Design review of an antibody Fv against a Thalassotalea CoA-binding protein

The target was a CoA-binding protein from Thalassotalea, or possibly one domain of it, with this sequence: MQDIIDTLKQVKTIALLGASDKPQRASHRVMAYLQQQGYRVLPVNPQLAGQTLHNEMVFASLADVVANISEPIDMVDVFRLPKYLAEIVEQCHTLAIGIIWTQLGVVDADAQALAQQYGIDMIVDRCPKIDIPTLQSQGLLSEPVHG

Its site spanned helices and loops, mixing basic side chains with hydrophobic patches. The binder was an antibody Fv, with heavy (HC) and light (LC) variable domains that started as: VH: QVQLQQSGAELVKPGASVKLSCKASGYTDEEEEDYWVKQRPGQGLEWIGEIAFEVGKSNFNEKFKSKATLTVDKSSSTAYMQLSSLTSEDSAVYYCTRDEAFEYWGQGTLVTVSA VL: DIQMTQSPASLSVSVGETVTITCRASENLFMELAWYQQKQGKSPQLLVYAADKLQDGVPSRFSGSGSGTQYSLKINSLQSEDFGSYYCQHILYRRITFGGGTKLEIK

The predicted pose of the binder on its target:
Amino acid sequence: MQDIIDTLKQVKTIALLGASDKPQRASHRVMAYLQQQGYRVLPVNPQLAGQTLHNEMVFASLADVVANISEPIDMVDVFRLPKYLAEIVEQCHTLAIGIIWTQLGVVDADAQALAQQYGIDMIVDRCPKIDIPTLQSQGLLSEPVHG
Amino acid sequence: QVQLQQSGAELVKPGASVKLSCKASGYTDEEEEDYWVKQRPGQGLEWIGEIAFEVGKSNFNEKFKSKATLTVDKSSSTAYMQLSSLTSEDSAVYYCTRDEAFEYWGQGTLVTVSA
Amino acid sequence: DIQMTQSPASLSVSVGETVTITCRASENLFMELAWYQQKQGKSPQLLVYAADKLQDGVPSRFSGSGSGTQYSLKINSLQSEDFGSYYCQHILYRRITFGGGTKLEIK
């Protein structure tokens, strides 16, 4: 729990993998929610690349985000199927991104072991749209998180 | 336009098994998931489980873990649900849906379990 | 698992009336609640997502509201095509629960 609080306070720029242009999808609403909390959120989806989503350009890949965005990417937020998680850990390692947050149901034990091997911090099977308001109600996070 | 087509009605005997199908057309999400819902006559909706096409991994409502088996054929965008050891409690309409938002529903398949 | 209690179970009303259906959850849903309409003999159809967002093509006489553990669907100026059953649904990824349903019948 303290790890999650510290991460949410320290992170400012997030790459969101599995972005969607459908408001009915959780990744669409979580992106907007994180922006409301003061995070910069950079959406990644190869099928939507070049479109605008919540006032940000959609990138085809995490590498494209890093290549085109001047600020460091502090964390990756994962809305992809668990089978892709190990590949995402490899990408984060190559791109020197030290924090991975996986959304509900995105769990892979081999990927978690790989992240540990690379020294990448992994927050697993959680949603910030649940955790942030809960922690704010307990007085453990400011409202918004980044004012 | 996404369309979900389910297999036809089934009349089966107690103790038997039945395999229902749900084929999508117009669905292009590579991280495709299929969801199954049960509705007994005059009753509400119950979630049975889900399956991810790419991985073939299923997640179930605890009530249905021993009753249902989910499989997929990714090449045809078809999901299958097998119901085993049928009893009269399994007589229902079974719906498939695609997408986590439950935006697309099939027409339903009636299963009647009768001696 | 999250328990969803929907009320009323049934309601007899006339065309032109305003109807409110409620859904209570055993835990905070964080606005991750949907409403579905099911007409007799048909599959369910999405009306409202994220508690208060109207699905494309749904008439503006429908609206969703609520937060936390209590949510409502309101139908203003009921039309004849609105009779049927209504279900609330909670989905947090891989955890899915429907309410018991509300049958809306013509008086």

All structures and effects on binding came from a structure prediction model and are plausible estimates, not measurements. Numbering is sequential along each chain. Binder residues carry HC or LC, and unprefixed residues belong to the target.

At the start, acidic HC side chains met Lys22, Arg25, Arg80 and Lys83, while LC Glu32 paired with Arg29 and Lys129. Aromatic and aliphatic LC residues covered Pro23, Leu104, Ile130 and Pro133. Each mutant was made from the best design so far, the incumbent, and compared with it.

The HC E31Q mutant was predicted to bind about as strongly as the starting design, which stayed the incumbent. HC Glu31 had formed a salt bridge with Arg80, hydrogen-bonded to the Leu81 backbone and touched Tyr84. Glutamine gave these up but remained against Arg80 and Leu81 and bonded to the Phe79 backbone. HC Glu30 took over the salt bridge, which may have offset the lost charge.

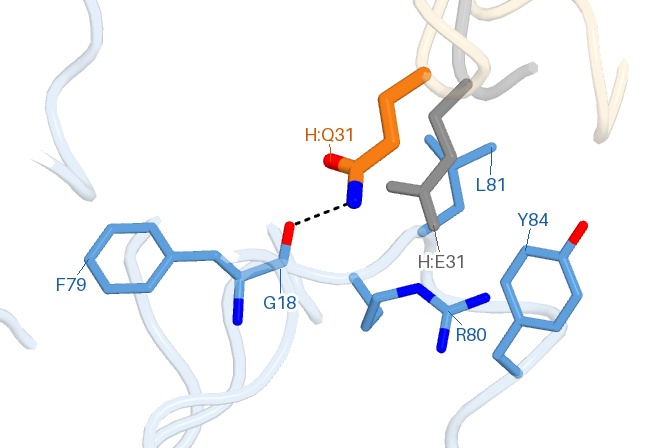
HC E31Q is shown near Phe79, Arg80, Leu81 and Tyr84, with the old side chain gray, the new one orange and target residues blue. In every panel, a dashed line is a polar contact in that particular model; a bond that most other predictions lack is treated as absent in the text.

Modeling suggested that, with HC E100Y and LC Y49T, the binder lost much of its affinity. HC Glu100 had lain against Arg25 and hydrogen-bonded to the Ala26 backbone, while the framework residue LC Tyr49 covered Pro23 and Gln24. The mutant could not be placed reliably. Disturbing neighboring holds on this stretch may have been too much, though neither replacement could be blamed alone.

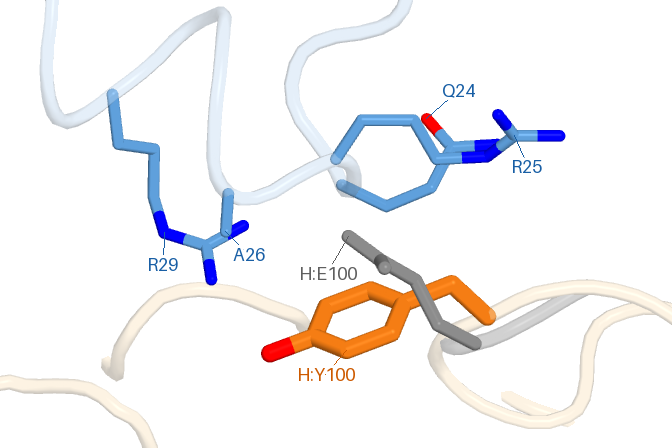
HC E100Y is shown with Gln24, Arg25, Ala26 and Arg29.

Versus the incumbent, HC D99T with HC Y104K was expected to bind about equally well, and was not kept. Threonine stayed against Arg25 but lacked the aspartate's salt bridges to Lys22 and Arg25. HC Tyr104 had only grazed Lys22, and lysine found no lasting partner, while HC Glu103 gained contact with Gln24. Those salt bridges therefore seemed dispensable.

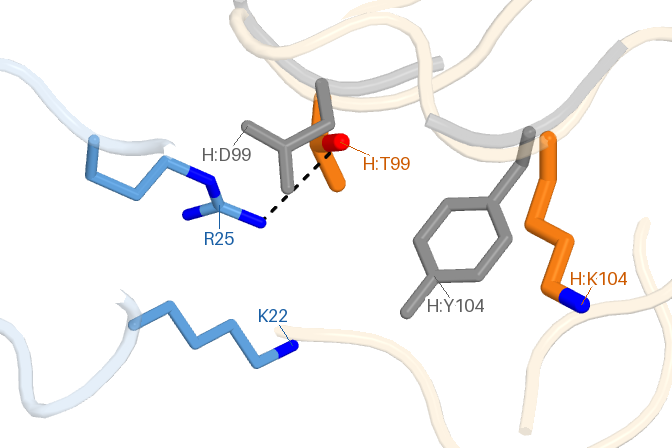
HC D99T and HC Y104K are shown with Lys22 and Arg25.

The mutant with HC A52V and LC R94P was predicted to bind about as strongly as the incumbent, which stood. Valine reached Leu81 better than alanine had, and proline dropped a faint contact with Gly105. However, HC Glu31 lost its close fit to Arg80 and its bond to the Leu81 backbone, and HC Asp99 fitted Arg25 less closely. Gains and losses may have canceled.

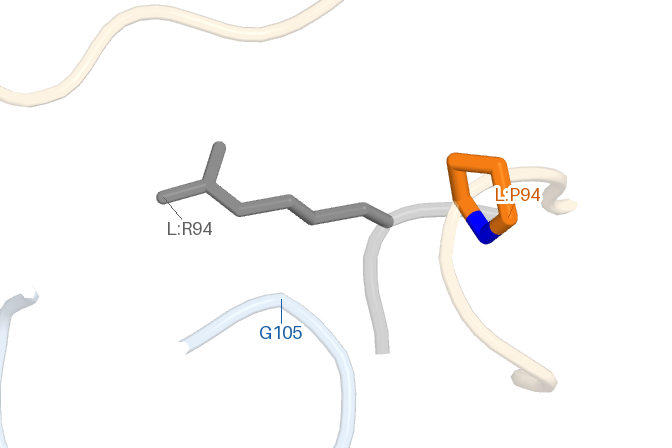
LC R94P is shown with Gly105.

Modeling suggested that HC Y104M with LC Y49N cost the binder affinity. Asparagine exchanged the ring's cover of Pro23 and Gln24 for a hydrogen bond to the Pro23 backbone, and methionine made no stable contact. HC Glu30 gained Arg80 and Tyr84 as partners, but HC Glu31, HC Val55 and HC Glu100 loosened against Tyr84, Lys83 and Arg25, respectively. Since HC Tyr104 had been replaced earlier without evident harm, losing LC Tyr49 was the likelier cause.

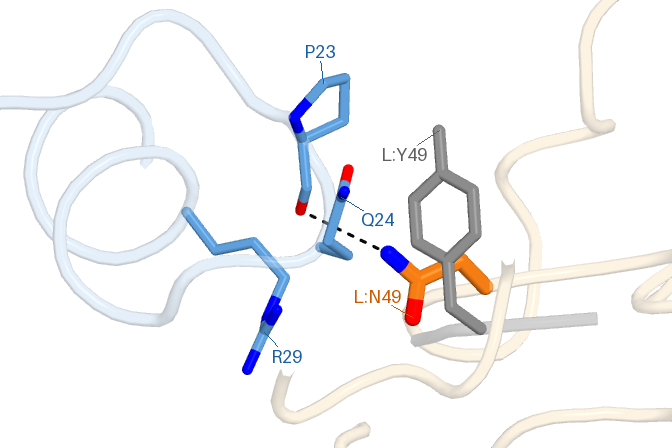
LC Y49N is shown with Pro23, Gln24 and Arg29.

Versus the incumbent, LC E32I with LC Q55E was computed to bind far worse. LC Glu32 had bridged Arg29 and Lys129, and LC Gln55 had hydrogen-bonded to Gln24. No dependable bound arrangement emerged. Isoleucine cannot pair with basic side chains, which offered a plausible explanation, although the new charge at LC position 55 could also have contributed.

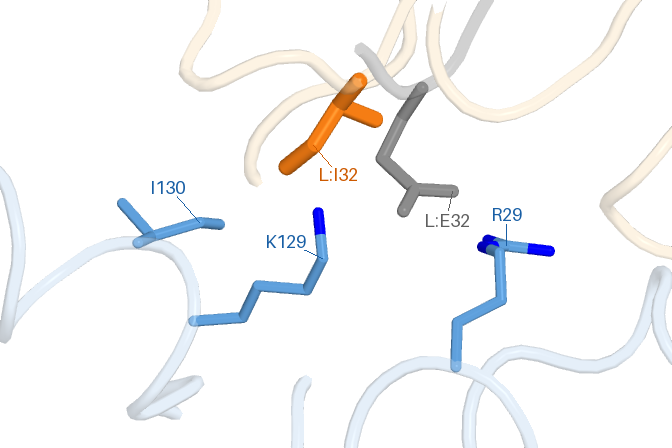
LC E32I is shown with Arg29, Lys129 and Ile130.

The mutant with HC Y27W and LC R94P was expected to bind about as strongly as the incumbent, and was set aside. The old side chains had only brushed Arg25 and Gly105, respectively, and neither new one held a contact. Apparently little depended on those marginal touches.

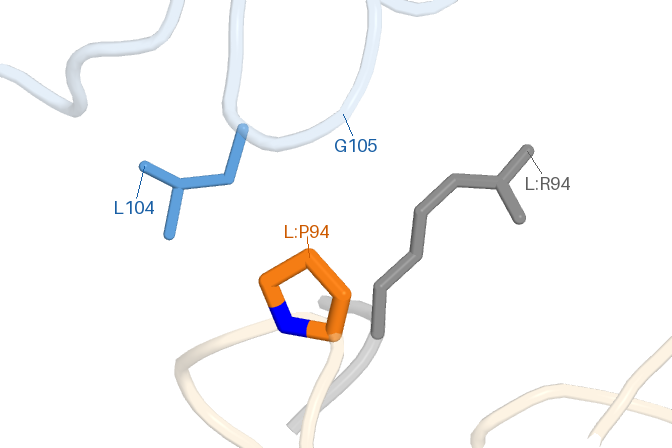
LC R94P is shown with Leu104 and Gly105.

Modeling suggested that, with HC E33F and LC R94K, the binder gained a great deal of affinity, and this mutant became the incumbent. Phenylalanine settled against Leu81, which glutamate had scarcely reached, and lysine fitted against Gly105 more closely than arginine had. An aromatic ring is a more natural neighbor for leucine than a carboxylate, which may explain the gain, but neither replacement was tested alone.

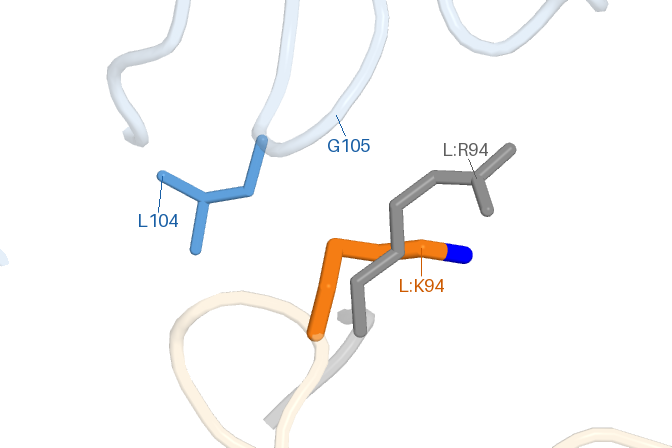
LC R94K is shown with Leu104 and Gly105.

Versus that incumbent, HC V55D was predicted to bind better, and it was carried forward. Valine had rested against Lys83, whereas aspartate made no persistent contact, so the contacts did not explain the gain. Longer-range attraction to the basic surface was one possibility.

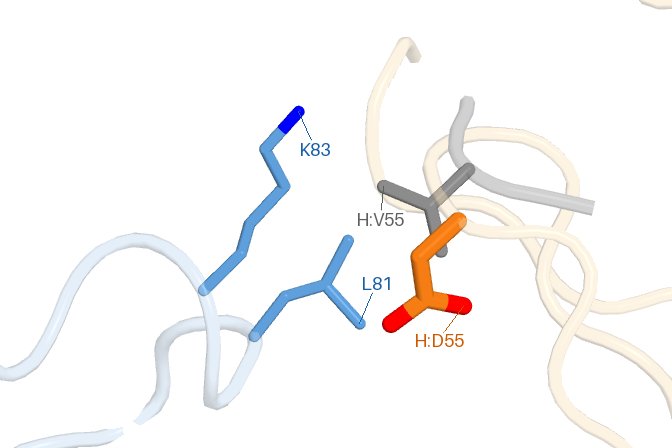
HC V55D is shown with Leu81 and Lys83.

The mutant combining HC E100R with LC F30L, L92H and Y93W was predicted to bind far less strongly. The replaced LC residues had all lain against Ile130, and LC Phe30 also met Pro133 and made a backbone hydrogen bond to Lys129. The new complex was too uncertain to interpret. Placing arginine beside Arg25 could have caused repulsion, and reshaping the hydrophobic cluster could have spoiled its fit.

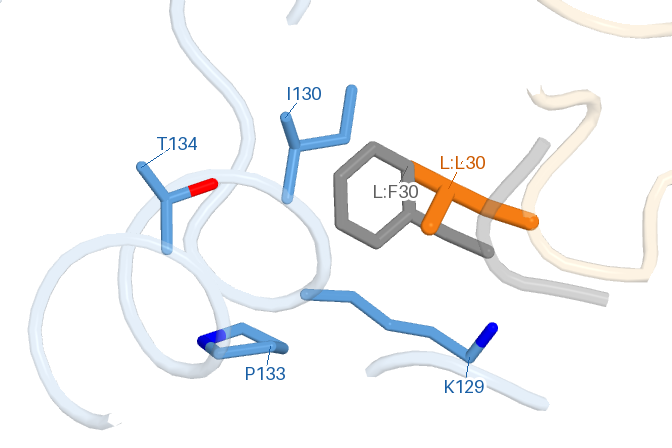
LC F30L is shown with Lys129, Ile130, Pro133 and Thr134.

Modeling suggested that, with HC Y27E and LC F30Y, Y49R and Y93F, affinity fell sharply. LC Tyr30 preserved the phenylalanine's contacts and added a hydrogen bond to Thr134. LC Phe93 shifted from Ile130 to Leu104, LC Arg49 kept Pro23 but lost Gln24, and HC Glu27 engaged nothing steadily. Other residues gained contacts with Gln24 and Arg29, but HC Glu31 loosened against Leu81 and Tyr84, as did HC Glu100 against Arg25. Arginine may have suited this basic region poorly, though the cause was not isolated.

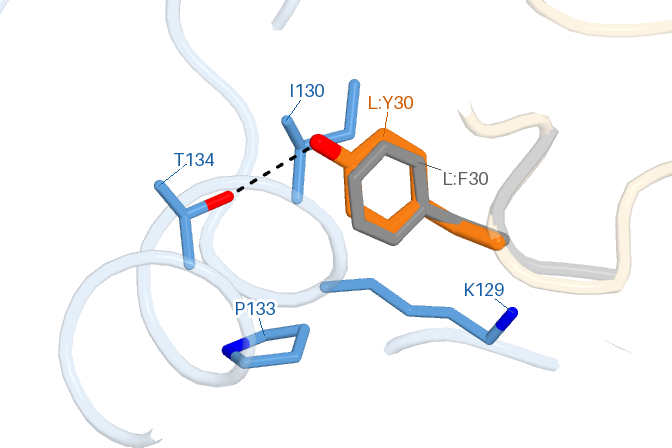
LC F30Y is shown with Lys129, Ile130, Pro133 and Thr134.

Versus the incumbent, HC E32D with LC I96Y was computed to bind better, and both replacements were kept. Neither original residue had held the target. The shorter aspartate just reached Arg25, LC Tyr96 made no lasting contact, and LC Tyr93 regained Leu104. These small changes explained little, although an indirect adjustment of the binder's loops was possible.

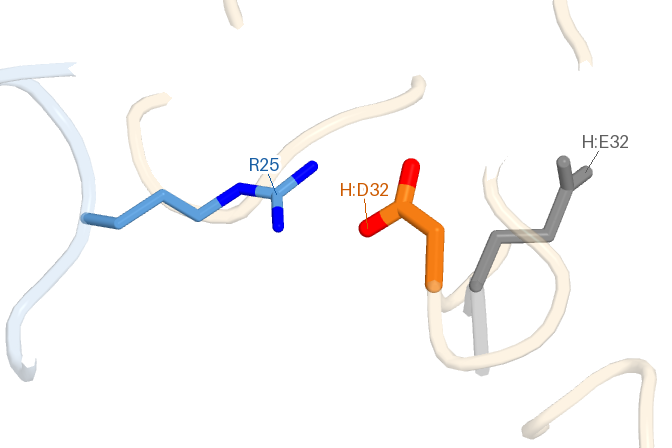
HC E32D is shown with Arg25.

The mutant with HC E31D and LC Y49N was expected to bind less strongly. Aspartate kept the Arg80 salt bridge but lost Tyr84 and the bond to the Leu81 backbone, presumably through its shorter reach. Asparagine bonded to the Pro23 backbone and touched Gln24, but offered no ring to cover the proline. HC Asp32 gained a salt bridge to Arg25, HC Glu103 traded Lys22 for Gln24, and LC Gln55 lost its bond to Gln24. Either replacement could have caused the decline.

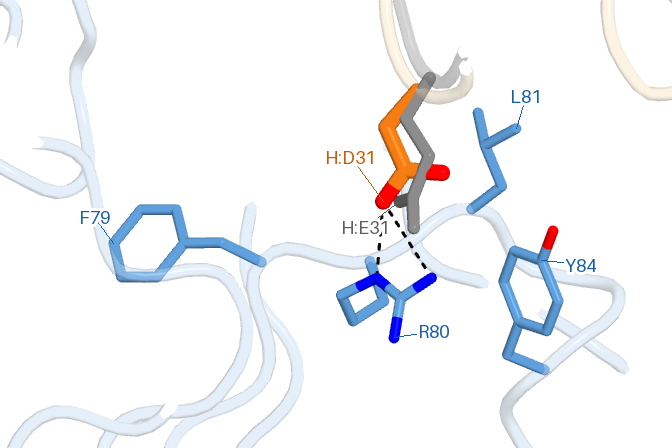
HC E31D is shown with Phe79, Arg80, Leu81 and Tyr84.

Modeling suggested that, with HC E100W and HC A101Y, the binder lost affinity. Tryptophan leaned on Ala26 but gave up the glutamate's hydrogen bond to that backbone and its contact with Arg25. Tyrosine touched Gln24, as alanine already had. Aromatic bulk seemed a poor substitute for a well-placed carboxylate.

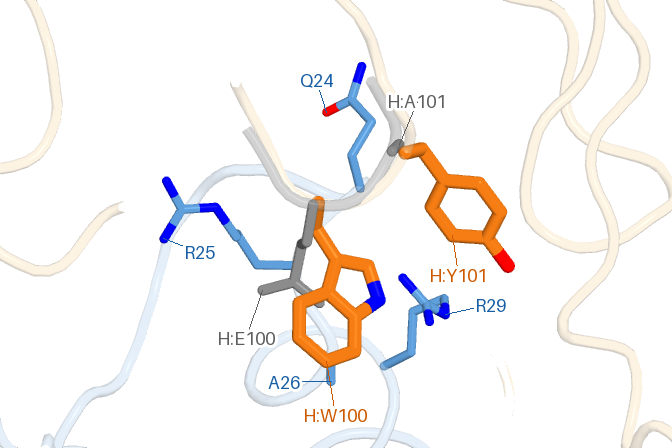
HC E100W and HC A101Y are shown with Gln24, Arg25, Ala26 and Arg29.

Versus the incumbent, the mutant with HC D29Y, E30T and D99G plus LC I91L was predicted to bind better, and it took over. HC Tyr29 and HC Gly99 gave up salt bridges to Arg25, and the glycine also lost Lys22. HC Thr30 grazed Arg25 and Gln47 instead of Tyr84, and LC Leu91 lost a faint touch on Arg29. Elsewhere, HC Glu100 gained a salt bridge to Arg25, HC Glu103 moved from Lys22 to Gln24, and HC Glu54 exchanged its salt bridge and close fit with Lys83 for a backbone hydrogen bond. Thinning the crowded acids around Arg25 may have let those remaining pair better, though no single replacement could be credited.

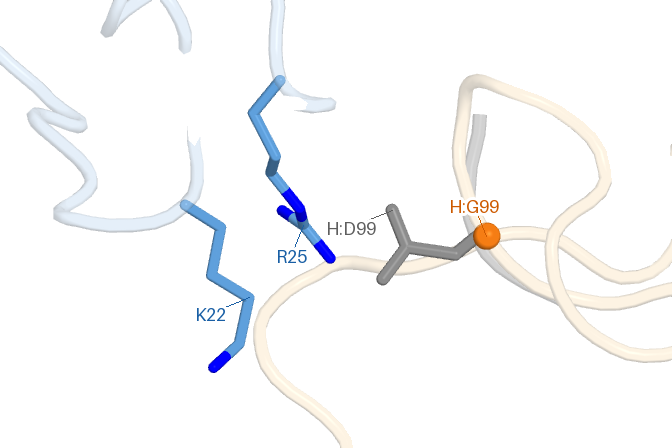
HC D99G is shown with Lys22 and Arg25.

That mutant was the best design overall, predicted to bind far better than the start and with a confidently modeled interface. It carried HC D29Y, E30T, E32D, E33F, V55D and D99G, with LC I91L, R94K and I96Y, and its sequence was: VH: QVQLQQSGAELVKPGASVKLSCKASGYTYTEDFDYWVKQRPGQGLEWIGEIAFEDGKSNFNEKFKSKATLTVDKSSSTAYMQLSSLTSEDSAVYYCTRGEAFEYWGQGTLVTVSA VL: DIQMTQSPASLSVSVGETVTITCRASENLFMELAWYQQKQGKSPQLLVYAADKLQDGVPSRFSGSGSGTQYSLKINSLQSEDFGSYYCQHLLYKRYTFGGGTKLEIK

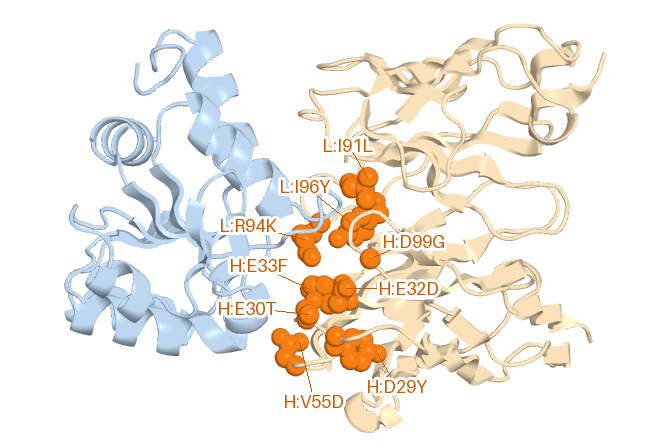
The whole final complex is shown with the target pale blue, the binder pale orange and side chains that differ from the start as orange spheres.

Overall, the predictions favored well-placed acids against the target's basic residues: HC Glu100 and HC Asp32 at Arg25, LC Glu32 between Arg29 and Lys129, and HC Glu31 at Arg80, where glutamine was also tolerated. Alongside these, they favored hydrophobic cover from HC Phe33 on Leu81, LC Tyr49 over Pro23 and Gln24, and LC Phe30, LC Leu92 and LC Tyr93 around Ile130, with LC Lys94 beside Leu104. Aspartate was preferred to valine at HC position 55 even without a direct partner.

The predictions argued against bulky or basic residues at HC position 100, removing LC Tyr49, stripping the charge from LC Glu32 and rebuilding the cluster at Ile130 wholesale, although all of this evidence came from combined replacements. Nor did they reward salt bridges for their own sake, since those of HC Asp29 and HC Asp99 were given up as predicted binding improved.